# Nanobody variants against an XRE family transcriptional regulator

The target is an XRE family transcriptional regulator: MKLHNRVREFRAKHRISQGDLGKAIHSSRQTISLIERGDYAPSIVLALKIAHVFGVPVEEIFKLEEGEEESGE

The starting nanobody, numbered sequentially along its chain, is: QLQLVESGGGLVQAGGSMRLSCAASGSISSYPMGWHRQAPGKQRELVAAIIARATIYDDSVKGRFTISRDNTKNTVYLQMNSLKVEDTAVYYCARRDGTSDDGYAYWGQGTQVTVSS

Structure prediction before any mutation:
């Protein structure tokens, strides 16, 4: 199982910069960039904060994908 | 095309309160909106913003200023309490229209806020 995210997609829909999103969740632009690239899996608290900013369930933004478990482990 | 018109500025004594308004000529409901300020001889700085369901404040105003909006009136407000002389500036309303950190595309002409001691 590998974590996939739609943070970049939701950020674009809401016209939010990486810096703005970072400020809104008391994190950094760098952290947002790492999350979007898949280089950093956020804590459950951070993922829920991101979901709260976008006003959607966290599962709309973050999901575990079955196929990546076979190749990405 | 979008026009933003700030109002509500003026002279106020330190410790006082003031509310700024920003009337938009079009919808603001799906856009990040922000207040910036520029003191004489200084760069324009972000004061407060509404982004999606969150609000952001510069550390210097946190706890004293409140940004809000009324989508039915296409209006954004900045409630300023416990004003300090250092809050003296021209205050600008802006709407973001991009995802870069410098992506505010529409600006008002500004309203002067002067805080006297």
């Amino acid at each position: 199982m590998k974590l996939h995210n739609r943070v970049r997609e939701f950020r674009a829909k809401h016209r939010i910069s990486q810096g703005d999103l970072g400020k809104a969740i008391h994190s950094s632009r760098q952290t947002i960039s790492l999350i979007e690239r898949g280089d950093y899996a956020p804590s459950i608290v951070l993922a829920l904060k991101i979901a709260h900013v976008f006003g959607v369930p966290v599962e709309e933004i973050f999901k575990l994908e079955e196929g990546e478990e076979e190749s990405g482990e | 095309q979008l026009q933003l018109v700030e109002s509500g500025g003026g002279l106020v004594q330190a410790g006082g309160s003031m509310r700024l308004s920003c009337a938009a000529s079009g919808s603001i409901s799906s856009y990040p909106m922000g207040w910036h300020r520029q003191a004489p001889g200084k760069q324009r700085e972000l004061v407060a913003a509404i982004i999606a369901r969150a609000t952001i404040y510069d550390d210097s105003v946190k706890g004293r200023f409140t940004i809000s909006r009324d989508n039915t009136k296409n209006t954004v407000y900045l409630q300023m309490n416990s004003l300090k002389v250092e809050d003296t500036a021209v205050y600008y309303c802006a709407r973001r229209d991009g995802t870069s950190d410098d992506g505010y595309a529409y600006w008002g002409q500004g309203t002067q806020v002067t805080v006297s001691s």

All structures and outcomes described here come from computation, and none has been measured in the laboratory.

1. The first variant carries P32→W in CDR1, where the proline rests against target R15. It is predicted to bind more weakly than the starting design, which remains the baseline. The variant cannot be placed reliably on the target, so its contacts are unknown. Tryptophan may be too bulky here, or the loop may depend on proline's rigidity.

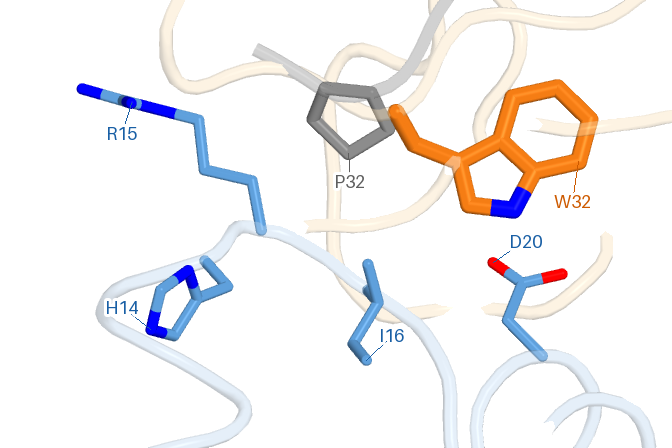
P32→W, with the old side chain in gray, the new one in orange, and target H14, R15, I16 and D20 in blue. These views use one predicted model apiece and draw its polar contacts as dashes; some don't hold up in repeat predictions, and the text doesn't count them.

2. R96→E reverses the charge of a CDR3 residue that forms a salt bridge with target D20. Computed binding goes down sharply, and no trustworthy arrangement of the complex emerges. A likely cause is that an attractive pair becomes two carboxylates that repel each other.

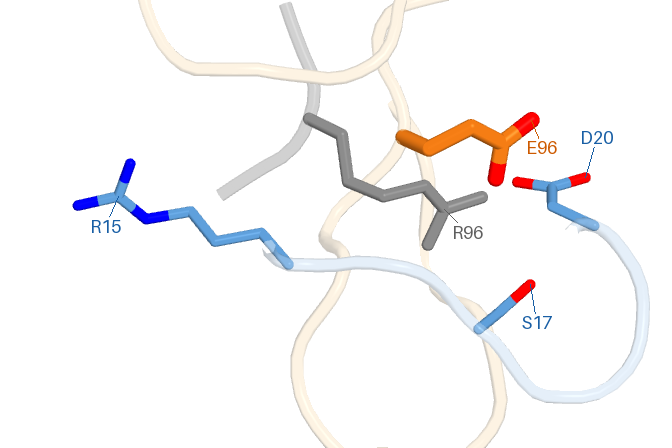
R96→E beside target R15, S17 and D20.

3. In CDR2, A54→F replaces a methyl group that touches target V53 with an aromatic side chain. Predicted affinity is lower. The binding geometry becomes uncertain, but a reasonable inference is that the ring lacks room, even next to a hydrophobic partner.

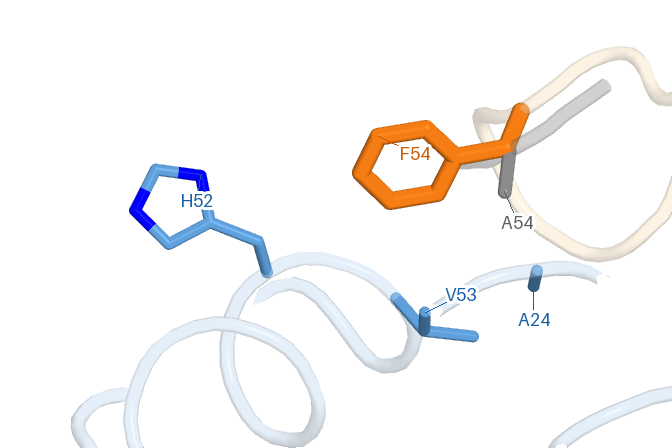
A54→F near target A24, H52 and V53.

4. A52→K alters another CDR2 alanine, this one lying against target H14 and V53. The variant is predicted to bind more weakly, and its position on the target is unresolved. A long, charged side chain probably suits this partly nonpolar spot poorly.

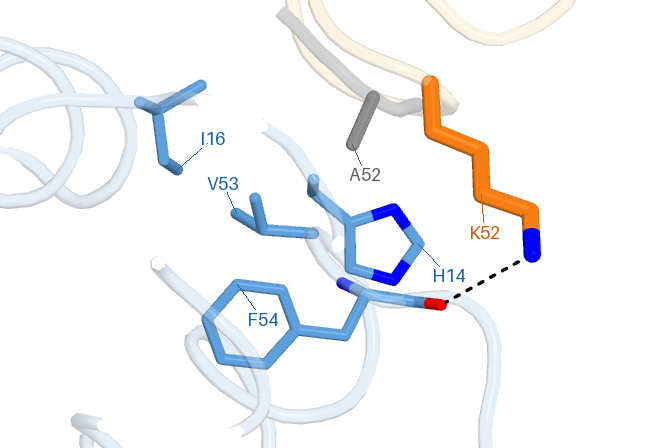
A52→K with target H14, I16, V53 and F54.

5. A52→V puts a small, branched hydrocarbon at the same contact with target H14 and V53. Computed binding is essentially unchanged, so the baseline keeps alanine. Valine retains both neighbours and reaches target F54. Elsewhere, binder P32 gains contact with target I16, while binder D101 loses a hydrogen bond to the backbone of target G19. The gains and the loss may offset each other.

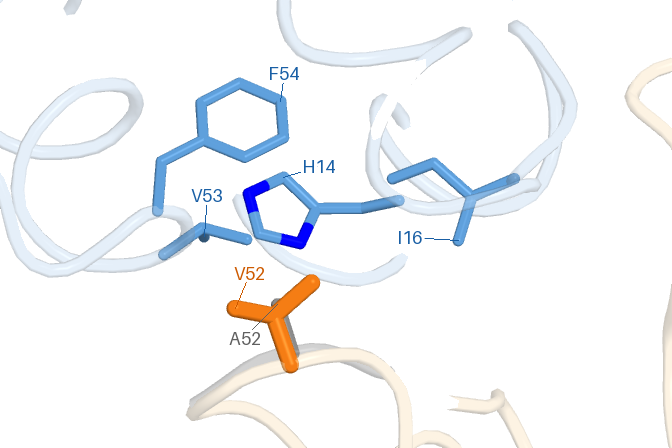
A52→V with target H14, I16, V53 and F54.

6. R96→F exchanges the arginine that pairs with target D20 for an uncharged ring. Predicted affinity is much lower, and there is no dependable model of the contacts. Since removing the charge is costly, as reversing it is, the position appears to need a positive group that bulk alone cannot replace.

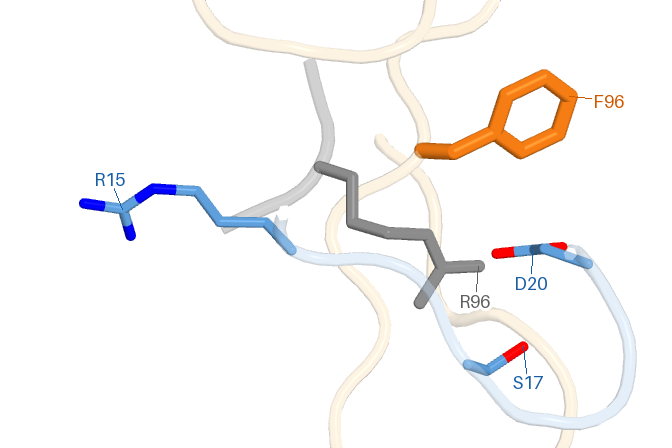
R96→F beside target R15, S17 and D20.

7. A52→T introduces a hydroxyl where alanine meets target H14 and V53. Computed binding goes down, and the variant has no well-defined placement. Threonine is about the size of the tolerated valine, so polarity is the likelier problem, a reading that also fits lysine. Burying a polar group is costly unless it finds a partner.

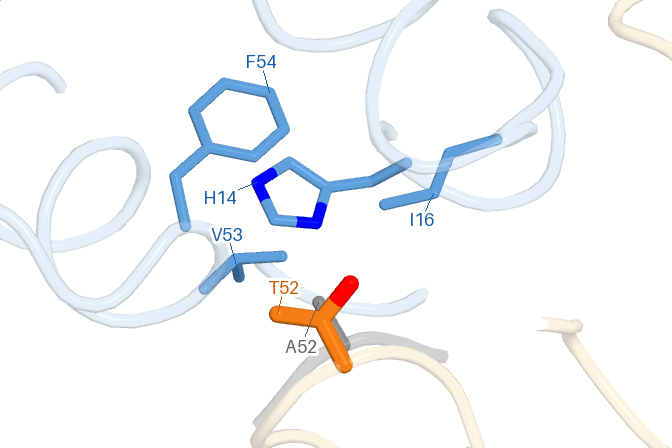
A52→T with target H14, I16, V53 and F54.

8. R96→K offers target D20 a different positive side chain in place of its arginine partner. This variant is predicted to bind more tightly and becomes the baseline. Lysine preserves the salt bridge, although binder D101 loses its hydrogen bond to the backbone of target G19. The smaller charged group may fit more comfortably, but the contacts alone do not explain the gain.

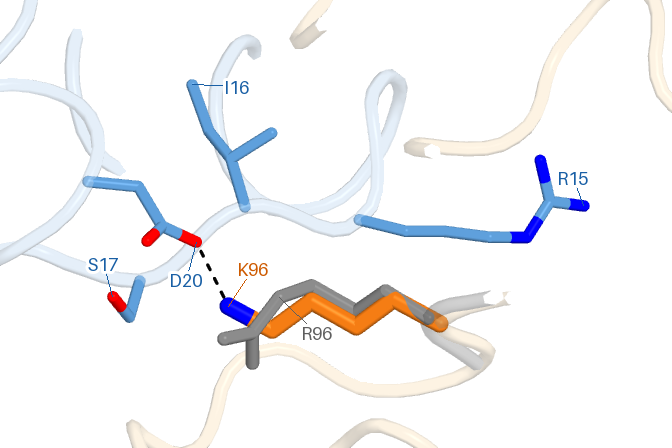
R96→K beside target R15, I16, S17 and D20.

9. D97→E adds one methylene to a CDR3 residue that only grazes target R15. Predicted affinity is much higher, and the substitution joins K96 in the baseline. The glutamate still only grazes R15, but other contacts shift. Binder K96 gains a hydrogen bond to the backbone of target R15, the backbone of binder Y57 gains one to target K23, and binder R53 settles against target V53. Binder I51 and T99 lose contact with target A24 and I16, respectively. The benefit is probably indirect, arising from how the loops sit.

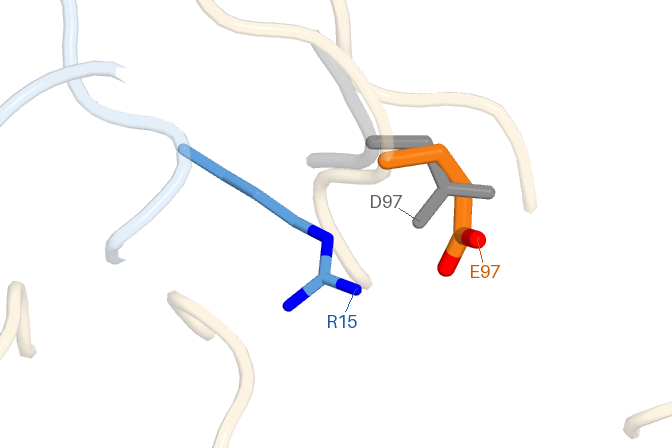
D97→E with target R15.

10. I51→Y changes a CDR2 residue that lies against target I16 and D20. Computed binding goes up, so Y51 is carried forward. Tyrosine keeps both contacts and adds a hydrogen bond to D20. Binder T99 also reaches target R11, while binder A52 leaves target H14 and V53, and the backbone of binder S30 loses its hydrogen bond to target R15. A ring tipped with a hydroxyl seems to suit this mixed nonpolar and acidic patch well enough to outweigh those losses.

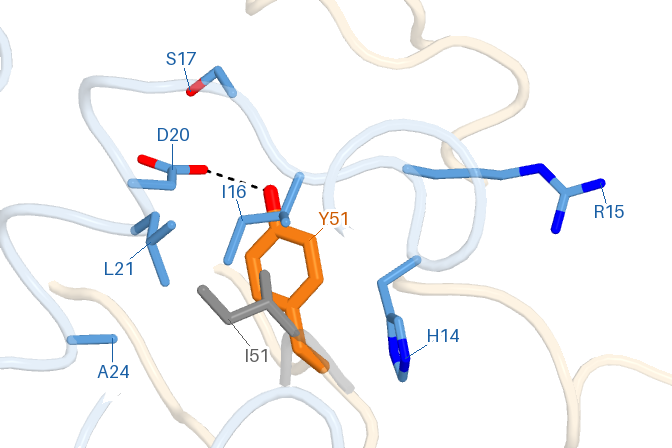
I51→Y among target residues including I16, S17, D20 and A24.

11. Y51→D puts a short acid in place of the tyrosine that touches target I16 and hydrogen-bonds to target D20. The variant is predicted to bind far more weakly, and its orientation cannot be established. Aspartate probably gives up the packing that isoleucine and tyrosine both supply, while bringing a negative charge close to D20.

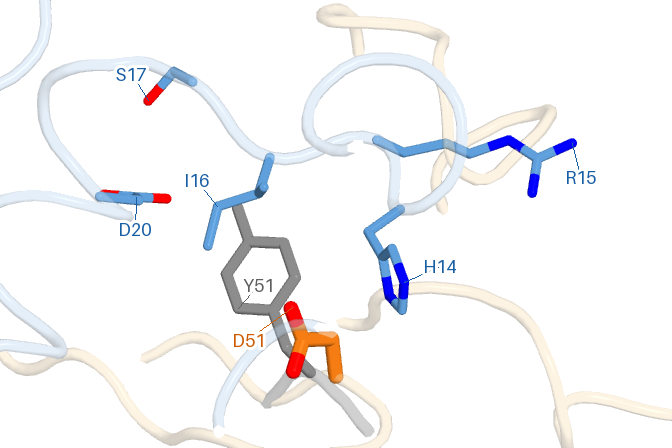
Y51→D laid onto the baseline's pose, with target H14, R15, I16, S17 and D20.

12. G98→T adds a branched side chain at a CDR3 position in marginal contact with target R15. Predicted affinity is lower. That contact stays marginal, and neighbouring binder T99 loses touch with target R11. Branching close to the backbone may restrict the shape of the loop.

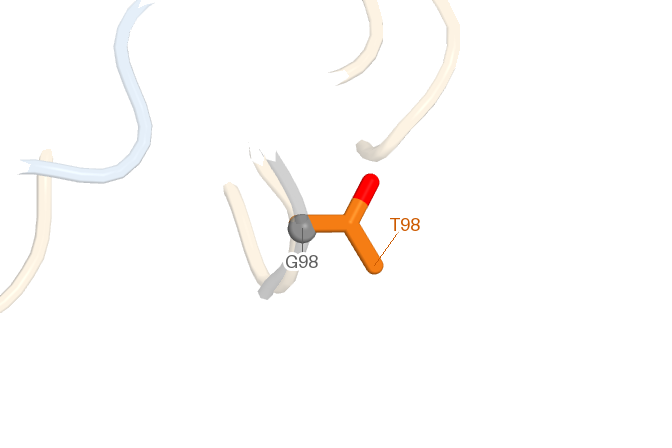
G98→T, with no target residue close enough to draw.

13. T55→A trims a CDR2 residue that has no consistent contact with the target. Computed binding stays about level, and the baseline keeps threonine. Alanine likewise finds no lasting partner, which suggests that this side chain matters little. Binder R53 gains packing and a hydrogen bond with target H52, without evident net benefit.

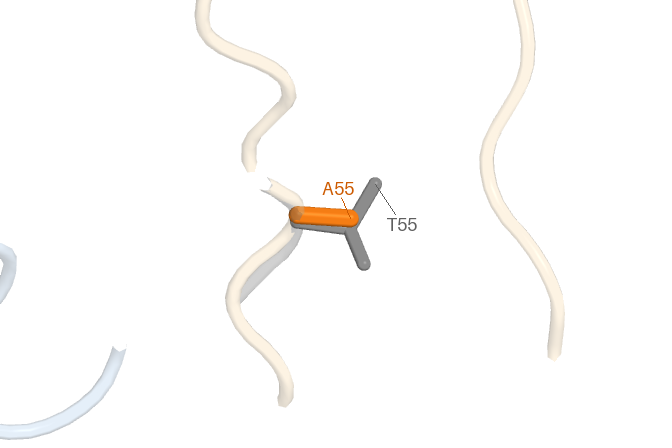
T55→A, with no target residue near enough to show.

14. Y31→A removes a CDR1 ring that leans on target R15. The result is predicted to bind more weakly. Alanine makes no sustained contact, binder E97 loses a backbone hydrogen bond to R15, and binder T99 leaves target R11. The backbone of binder K96 now bonds to R15 and binder R53 touches target H52, but binder R95 brings its own positive charge near R15. The ring probably helps seat the target arginine among the loops.

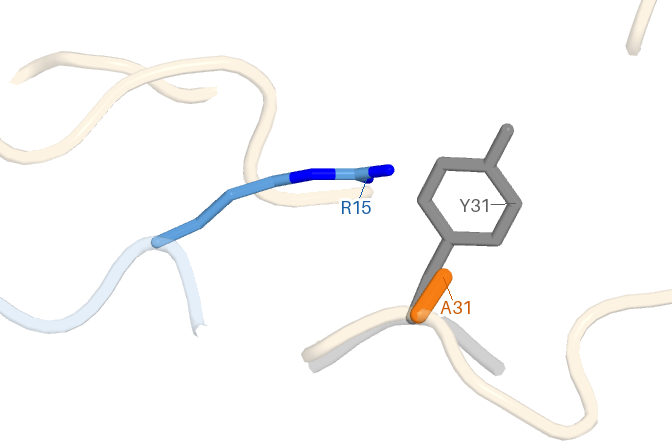
Y31→A with target R15.

15. T99→S removes a methyl group from a CDR3 residue that touches target R11 and A12 and shares a backbone-to-backbone hydrogen bond with target S17. Predicted affinity is about the same, and threonine stays. Serine keeps the backbone bond and rests against target R15 instead, suggesting that the particular side-chain contacts here are negotiable.

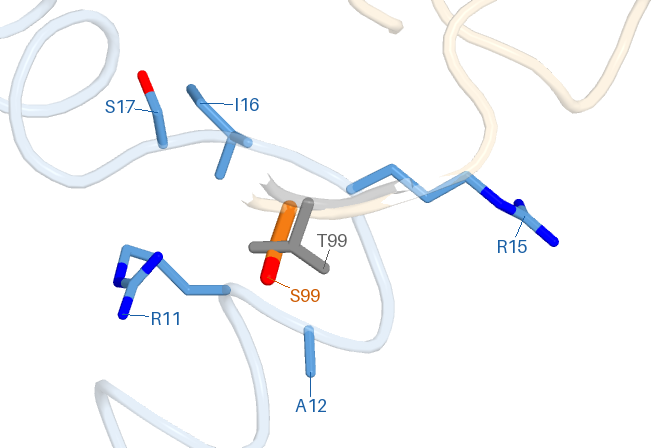
T99→S with target R11, A12, R15, I16 and S17.

16. G98→Q places a long, polar side chain where glycine just brushes target R15. Computed binding hardly moves, so the baseline is retained. Glutamine makes the same glancing contact. Its tolerance argues that threonine's difficulty comes from branching near the backbone rather than from size.

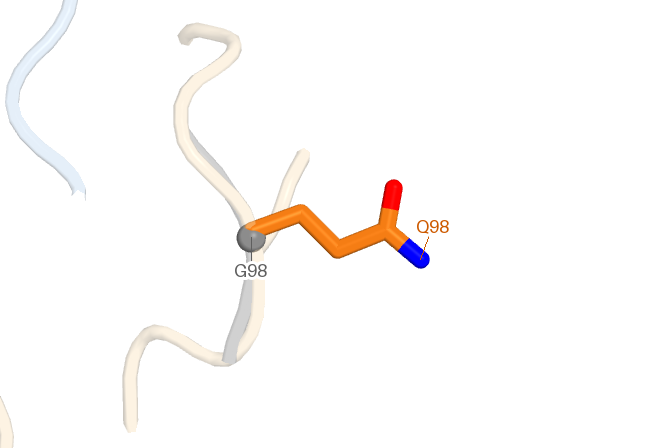
G98→Q, with no target residue within drawing range.

17. Y31→M swaps the ring against target R15 for a flexible, nonpolar chain. Computed binding goes down, although methionine still touches R15. As with alanine, binder E97 loses its backbone bond to R15 and binder R95 approaches that like charge. Binder T99 loses both target R11 and its backbone bond to target S17, while binder R53 gains packing and a hydrogen bond with target H52. Contact alone seems insufficient, perhaps because a flat aromatic face better suits arginine's planar, charged tip.

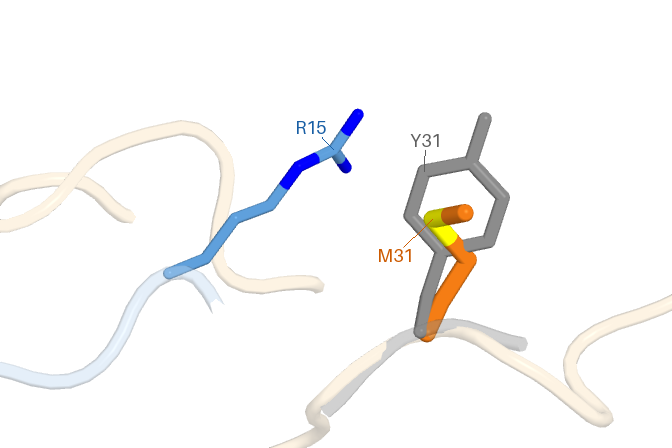
Y31→M with target R15.

The best design overall is variant 10, which combines I51→Y, R96→K and D97→E and is predicted to bind far more tightly than the start: QLQLVESGGGLVQAGGSMRLSCAASGSISSYPMGWHRQAPGKQRELVAAIYARATIYDDSVKGRFTISRDNTKNTVYLQMNSLKVEDTAVYYCARKEGTSDDGYAYWGQGTQVTVSS

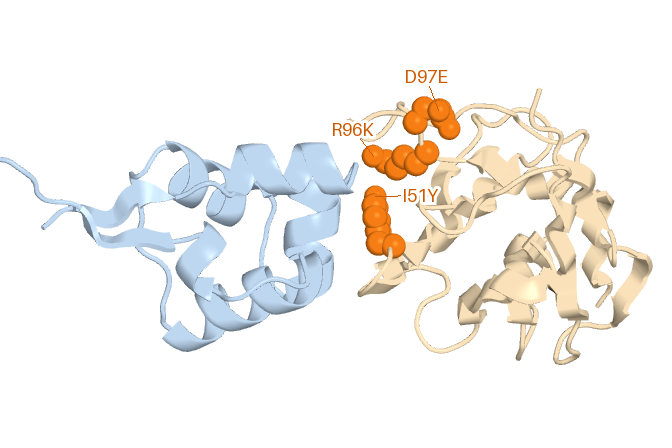
The final complex, with the target in pale blue, the binder in pale orange, and the substituted side chains Y51, K96 and E97 as orange spheres.

The predictions favor a binder that surrounds target R15 and complements the patch at target I16 and D20. In CDR1, that means an aromatic Y31 and a compact P32 against R15. In CDR2, Y51 supplies both packing and a hydrogen bond to D20, supported by binder I56 against target D20, K23 and A24, and by binder R53 against target V53 and G55.

In CDR3, the predictions favor a positive residue at 96, preferably lysine, whose contact in the final model is with the backbone of target R15. Glutamate is preferred to aspartate at 97, apparently for indirect reasons. Threonine or serine at 99 maintains a backbone bond to target S17, and binder D101 adds a hydrogen bond to S17 and a salt bridge with target R29.

The largest predicted penalties come from an acid at binder position 51 or 96, or from phenylalanine at 96. The predictions also disfavor large rings at 32 and 54, polar or charged side chains at 52, threonine at 98, and loss of the ring at 31.